Client: A phenylalanine sits in a helical stretch of this site on Transthyretin-like protein 46 from Toxocara canis. What should a minibinder put around it?

The target sequence is: MKPLLLACLVVVATADVPKFAQSITTRSTGAKGTFLCGKNPAGDVKVRLFRNYTDEPNEILAFTTSSAVTGKFNLEGHTAGRSNGDIEPFIRIYHRCDMDPKKKDYRTFGIKFPKSFVSIGRIARKPYDIGTMNLEIIYPKEKHLKEFKEESVPNFDKLG

My 80-residue starting binder is: SIKEQLKKFLSDEELDKFIKMYEQYEDRLKAAKNDDELEEISSNLIQDAEIQLKSDGFDVDFSNELVLTMLMWIEEKINQ

Consultant: That is the target's Phe20, and binder helices 3 and 4 both lie against it. Every structure and binding outcome here comes from prediction, and none from measurement. Each design is compared with the parent, meaning the best binder so far.

Client: What does Glu37Met do in helix 3?

Consultant: It is predicted to be neutral, so the parent stays. Glutamate and methionine alike only graze the target's Leu159, so the hydrophobic side chain seems to find little to cover.

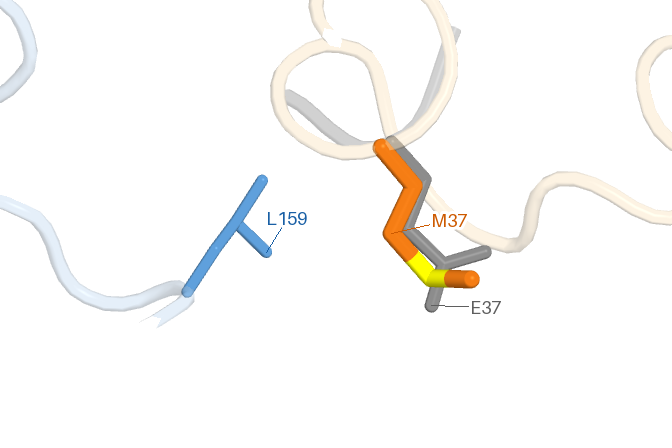
Glu37Met beside target Leu159, with the old side chain in gray, the new one in orange and the target in blue. These views use one predicted model apiece and draw its polar contacts as dashes; the text counts only contacts that most of the models share.

Client: And Leu38Met/Glu50His, in the same helix?

Consultant: Computed binding hardly moves, and neither swap is kept. Methionine rests against the target's Phe20 as leucine does. His50 leans on the target's Arg125, which glutamate only brushes, but the pair brings no net gain.

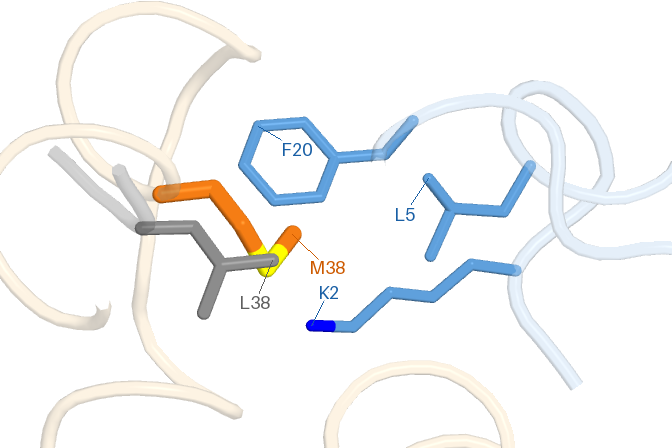
Leu38Met with target Lys2, Leu5 and Phe20.

Client: What about Phe62Arg, in the loop before helix 4?

Consultant: Predicted affinity falls sharply. Phe62 only skims the target's Arg125, and the variant has no reliable placement, so contacts don't explain the loss. Arginine might repel Arg125, or the binder's loop might need the ring for support.

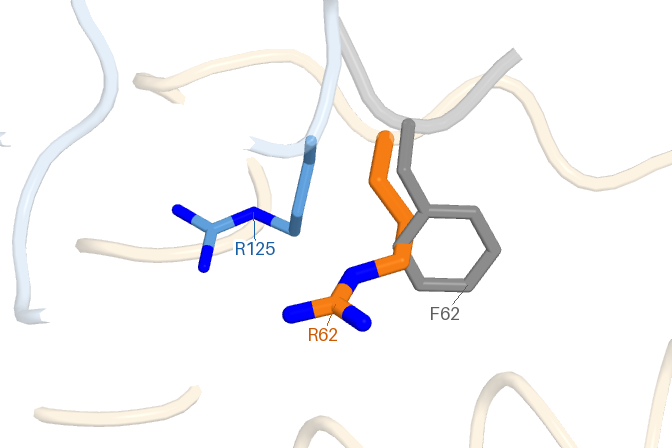
Phe62Arg near target Arg125.

Client: How does Leu38Val fare?

Consultant: It is predicted to bind more weakly. Leu38 lies against the target's Phe20, whereas the valine design's position is uncertain. Since methionine appears tolerated, I infer that the short, branched valine either lacks reach or suits the helix less well.

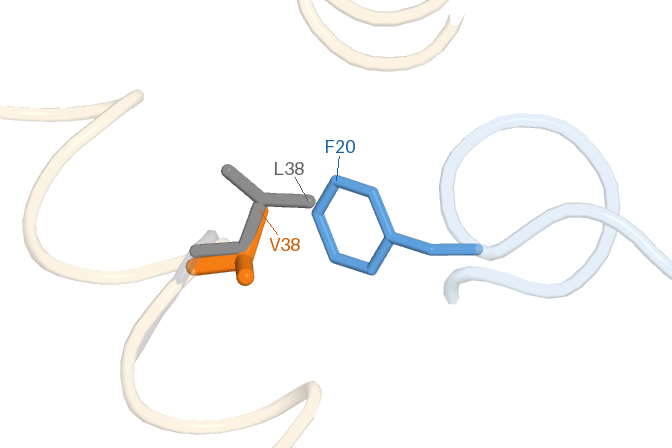
Leu38Val beside target Phe20.

Client: Next door, what happens with Glu39Arg?

Consultant: The modelled interaction gets much weaker. Glu39 touches the target's Phe20 and Ile24 and hydrogen-bonds to Thr26, while arginine yields no dependable complex. It cannot accept a hydrogen bond as a carboxylate does, and its charge probably sits badly near the target's Arg122.

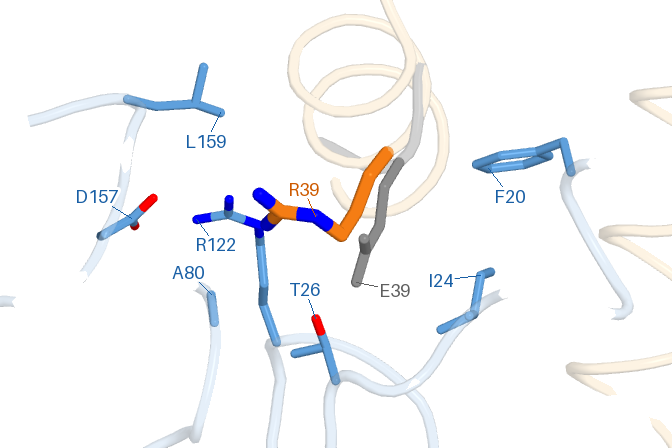
Glu39Arg laid onto the parent's pose, with target residues including Phe20, Ile24, Thr26 and Arg122.

Client: Over in helix 4, what about Glu75Trp?

Consultant: Computed binding goes down. Glu75 nestles against the target's Pro18 and Phe20 and hydrogen-bonds to the backbone of Lys19, Phe20 and Ala21. A target helix begins there, and free backbone NH groups at a helix start suit a carboxylate. Tryptophan presumably forfeits that cap, though its own contacts are too uncertain to read.

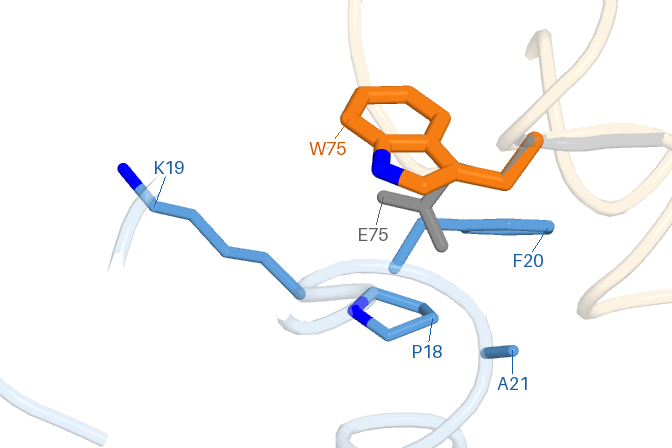
Glu75Trp laid onto the parent's pose, with target Pro18, Lys19, Phe20 and Ala21.

Client: And Glu50Tyr/Glu75Ile?

Consultant: Predicted affinity falls a long way, leaving the starting binder as the parent. No trustworthy arrangement emerges. Glu50 makes only glancing contact with the target's Arg125, so I suspect the loss of Glu75's hydrogen bonds, but the swaps aren't separated.

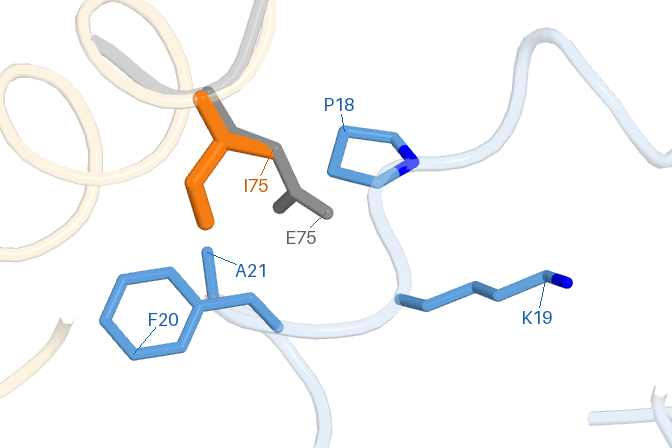
Glu75Ile laid onto the parent's pose, with target Pro18 through Ala21.

Client: What does Ser43Asp do, midway along helix 3?

Consultant: Predicted affinity rises, and this design becomes the parent. Serine scarcely reaches the target's Arg122 and Ile123, while aspartate hydrogen-bonds to the Arg122 backbone and settles against Ile123. A short acid plausibly suits this loop, which offers both a backbone donor and nearby positive charge.

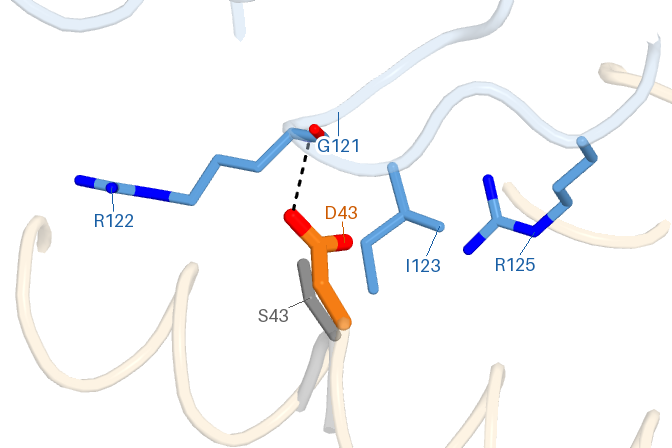
Ser43Asp with target Gly121, Arg122, Ile123 and Arg125.

Client: How about Lys30Arg/Leu71Tyr, in helices 2 and 4?

Consultant: The pair is predicted to bind more tightly, and both swaps carry forward. In the parent, Leu71 touches the target's Ile24; tyrosine spans Phe20, Ala21, Ile24 and Ile120, and the binder's Val67 also gains Ile120. Position 30 has no lasting target contact either way. The larger ring filling the space between target helix and loop is therefore the likelier cause, though it isn't isolated.

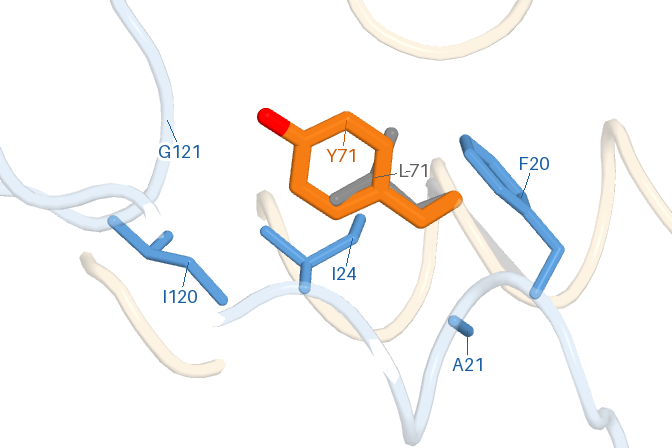
Leu71Tyr among target Phe20, Ala21, Ile24, Ile120 and Gly121.

Client: What comes of Gln47His/Tyr71Phe?

Consultant: The modelled interaction is about as strong, so the parent stands. In helix 3, histidine meets the target's Ile123 just as glutamine does. Phe71 keeps the target's Phe20 and Ile24 but loses Ala21 and Ile120, while the binder's Glu50 gains a salt bridge to target Arg125. Gains may offset losses, or an aromatic ring may be most of what position 71 needs.

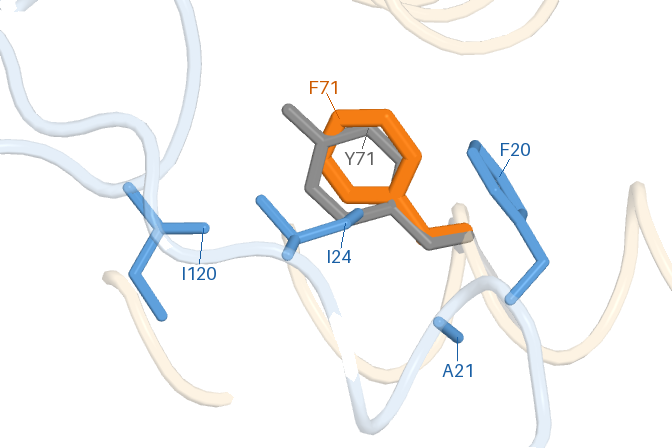
Tyr71Phe with target Phe20, Ala21, Ile24 and Ile120, the parent laid onto the new pose.

Client: And Gln47Leu/Glu75Ile?

Consultant: That is predicted to be strongly deleterious. Leu47 retains the target's Ile123, and Ile75 still touches Pro18 and Phe20, but the backbone hydrogen bonds vanish. So does a salt bridge from the binder's Asp61 to target Lys126. Both designs containing Ile75 fare badly, which suggests that packing cannot replace the cap, although each includes another swap.

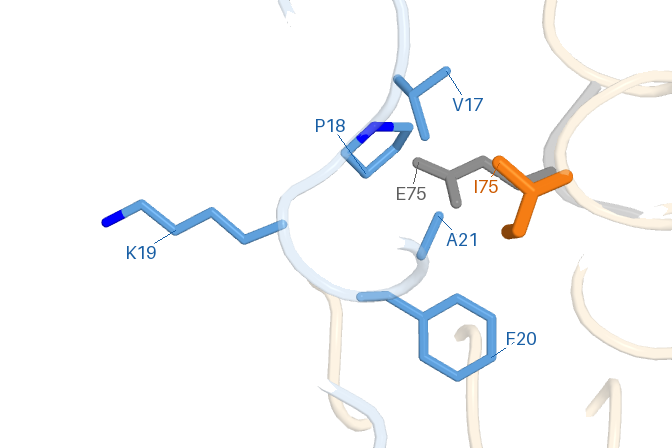
Glu75Ile with target Val17, Pro18, Lys19, Phe20 and Ala21.

Client: What about Asp35Tyr, near the start of helix 3?

Consultant: Computed binding goes up, making this the parent. Aspartate touches only the target's Phe20, whereas tyrosine also covers Lys19 and Ser23. Its broad ring and polar tip seem suited to that partly polar helix face. Elsewhere, the binder's Glu50 pairs with target Arg125.

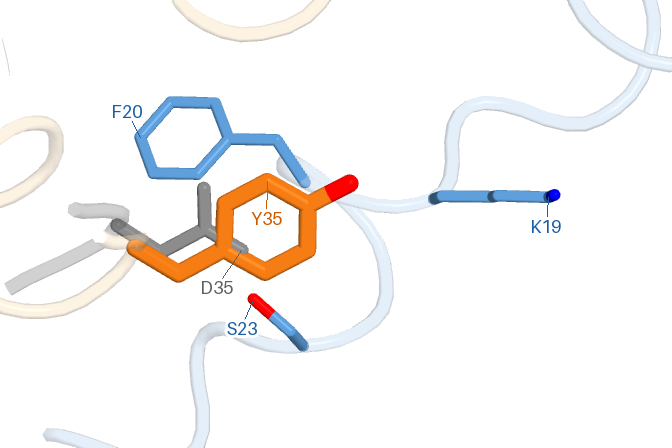
Asp35Tyr with target Lys19, Phe20 and Ser23.

Client: What is the effect of Thr69Val in helix 4?

Consultant: Predicted affinity is essentially unchanged, and the swap is left behind. Neither side chain stays in touch with the target, so trading a hydroxyl for a methyl probably matters little here.

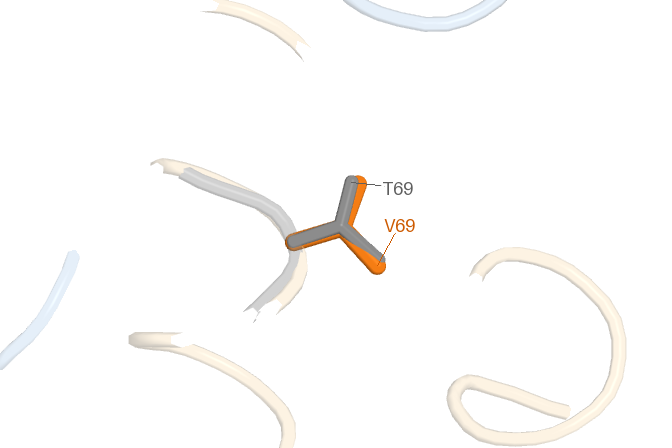
Thr69Val, the parent laid onto the new pose, with no target residue near enough to draw.

Client: And Glu40Asp in helix 3?

Consultant: The modelled interaction gets stronger, and the swap joins the parent. Glu40 forms a salt bridge with the target's Arg122; aspartate gives that up but touches both Arg122 and Leu159. The binder's Asp36 also gains Leu159, and Asp43 picks up Ile123 and replaces Glu50 as the partner of target Arg125. The shorter side chain may let its neighbours settle better, so a lost salt bridge alone is a poor guide.

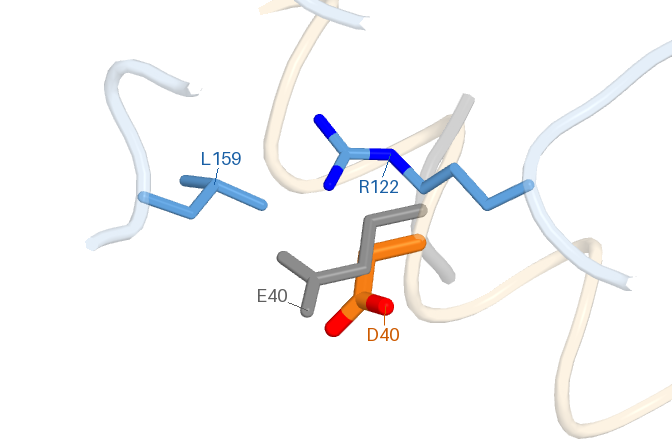
Glu40Asp with target Arg122 and Leu159.

Client: What does the same shortening do in Glu75Asp?

Consultant: Here predicted affinity falls. Aspartate still hydrogen-bonds to the backbone of the target's Phe20 and Ala21, but loses Lys19 and Pro18, and the binder's Asp43 loses its bridge to Arg125. With charge unchanged, glutamate's extra reach appears to matter.

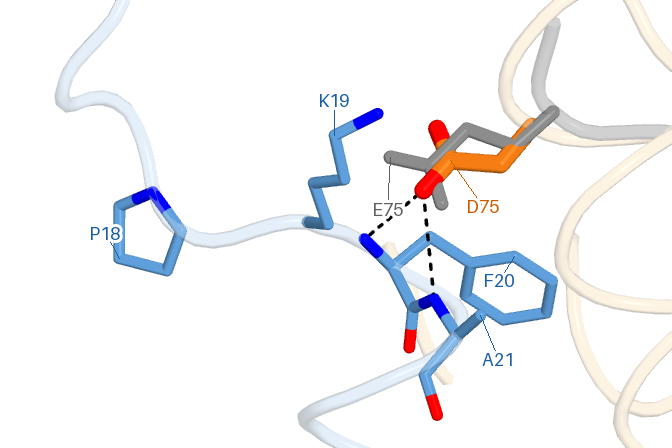
Glu75Asp with target Pro18, Lys19, Phe20 and Ala21.

Client: What if Tyr35Asp restores the original residue?

Consultant: The reversion is predicted to be deleterious. Aspartate keeps the target's Phe20 but lets go of Lys19 and Ser23, and the bridge from binder Asp43 to target Arg125 disappears. Tyrosine's wider coverage seems to remain useful with Asp40 present.

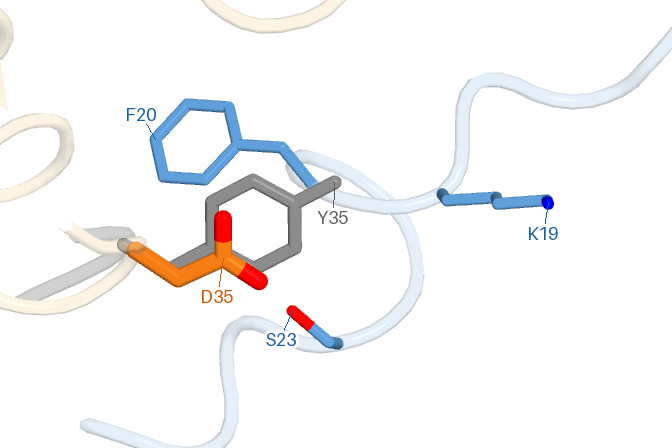
Tyr35Asp with target Lys19, Phe20 and Ser23.

Client: And Tyr35Phe?

Consultant: Computed binding goes down. Phenylalanine holds the target's Phe20 and Ser23 but touches Ile24 instead of Lys19. The binder also loses its Asp43 salt bridge and its packing against target Pro18. The hydroxyl may help position the ring, though no hydrogen bond from it is evident.

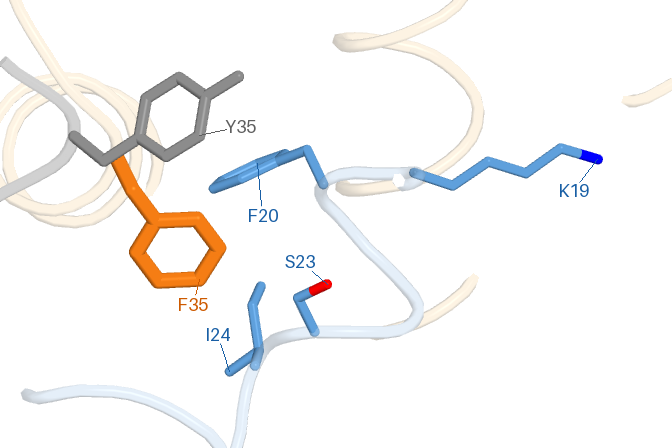
Tyr35Phe with target Lys19, Phe20, Ser23 and Ile24.

Client: How does Glu39Thr turn out?

Consultant: It is predicted to bind far more weakly. In this parent, Glu39 hydrogen-bonds to the target's Thr26 and forms a salt bridge with Arg122. Threonine keeps only the Phe20 contact, and a new bridge from binder Asp40 to Arg122 doesn't compensate. Together with the arginine result, this suggests a need for a long acidic side chain.

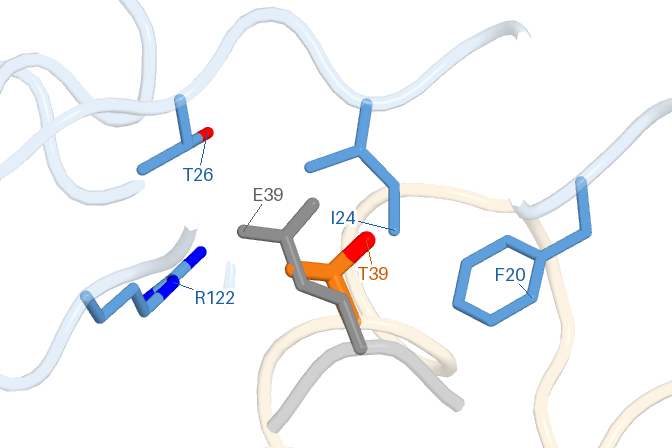
Glu39Thr with target Phe20, Ile24, Thr26 and Arg122.

Client: What about Tyr35Glu?

Consultant: The modelled interaction gets weaker, so tyrosine stays. Glutamate touches the target's Phe20 and hydrogen-bonds to Ser23 but misses Lys19, and target Arg125 switches from binder Asp43 back to Glu50. Of the residues tried at position 35, only tyrosine reaches Lys19, which may explain its advantage.

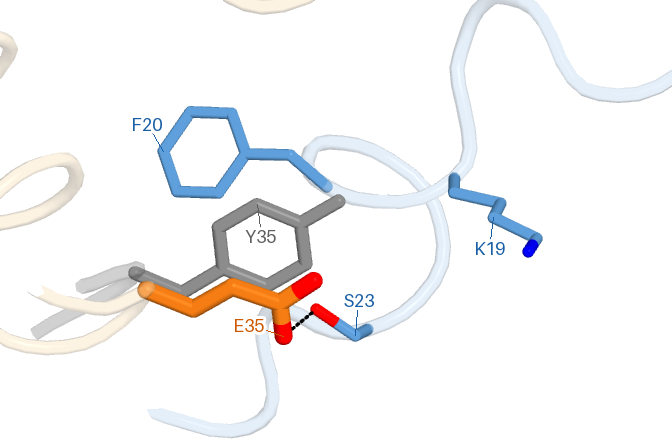
Tyr35Glu with target Lys19, Phe20 and Ser23.

Client: Which design is best overall?

Consultant: The one carrying Lys30Arg/Asp35Tyr/Glu40Asp/Ser43Asp/Leu71Tyr. It is predicted to bind far more tightly than the starting binder, and its interface is modelled with confidence.

Its sequence is: SIKEQLKKFLSDEELDKFIKMYEQYEDRLRAAKNYDELEDISDNLIQDAEIQLKSDGFDVDFSNELVLTMYMWIEEKINQ

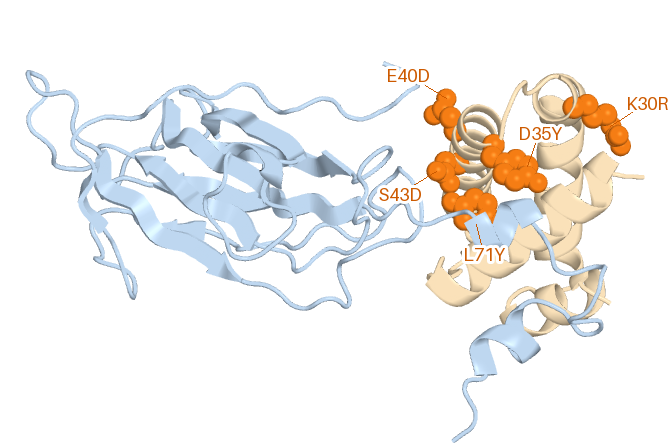
The whole final complex, with the target in pale blue, the binder in pale orange and side chains that differ from the start as orange spheres.

Client: So what does this target want from a binder?

Consultant: The predictions favor surrounding the target's Phe20 with sizeable side chains: tyrosine at binder position 35, leucine or perhaps methionine at 38, and probably an aromatic ring at 71, where tyrosine also reaches target Ile120.

They also favor acids matched in length to their partners. Binder Glu75 caps the target backbone from Lys19 to Ala21, and Glu39 reaches Thr26 and Arg122, while the shorter Asp40 and Asp43 suit the target loop bearing Arg122 and Arg125. Binder Asn64 hydrogen-bonds to the backbone of target Val118 and Ile120, and binder Asp61 pairs with Lys126, though no swap tests either.

The predictions argue against removing the acid at binder position 39, shortening Glu75 or making it hydrophobic, putting valine at 38 or arginine at 62, and trading Tyr35 for an acid or even phenylalanine.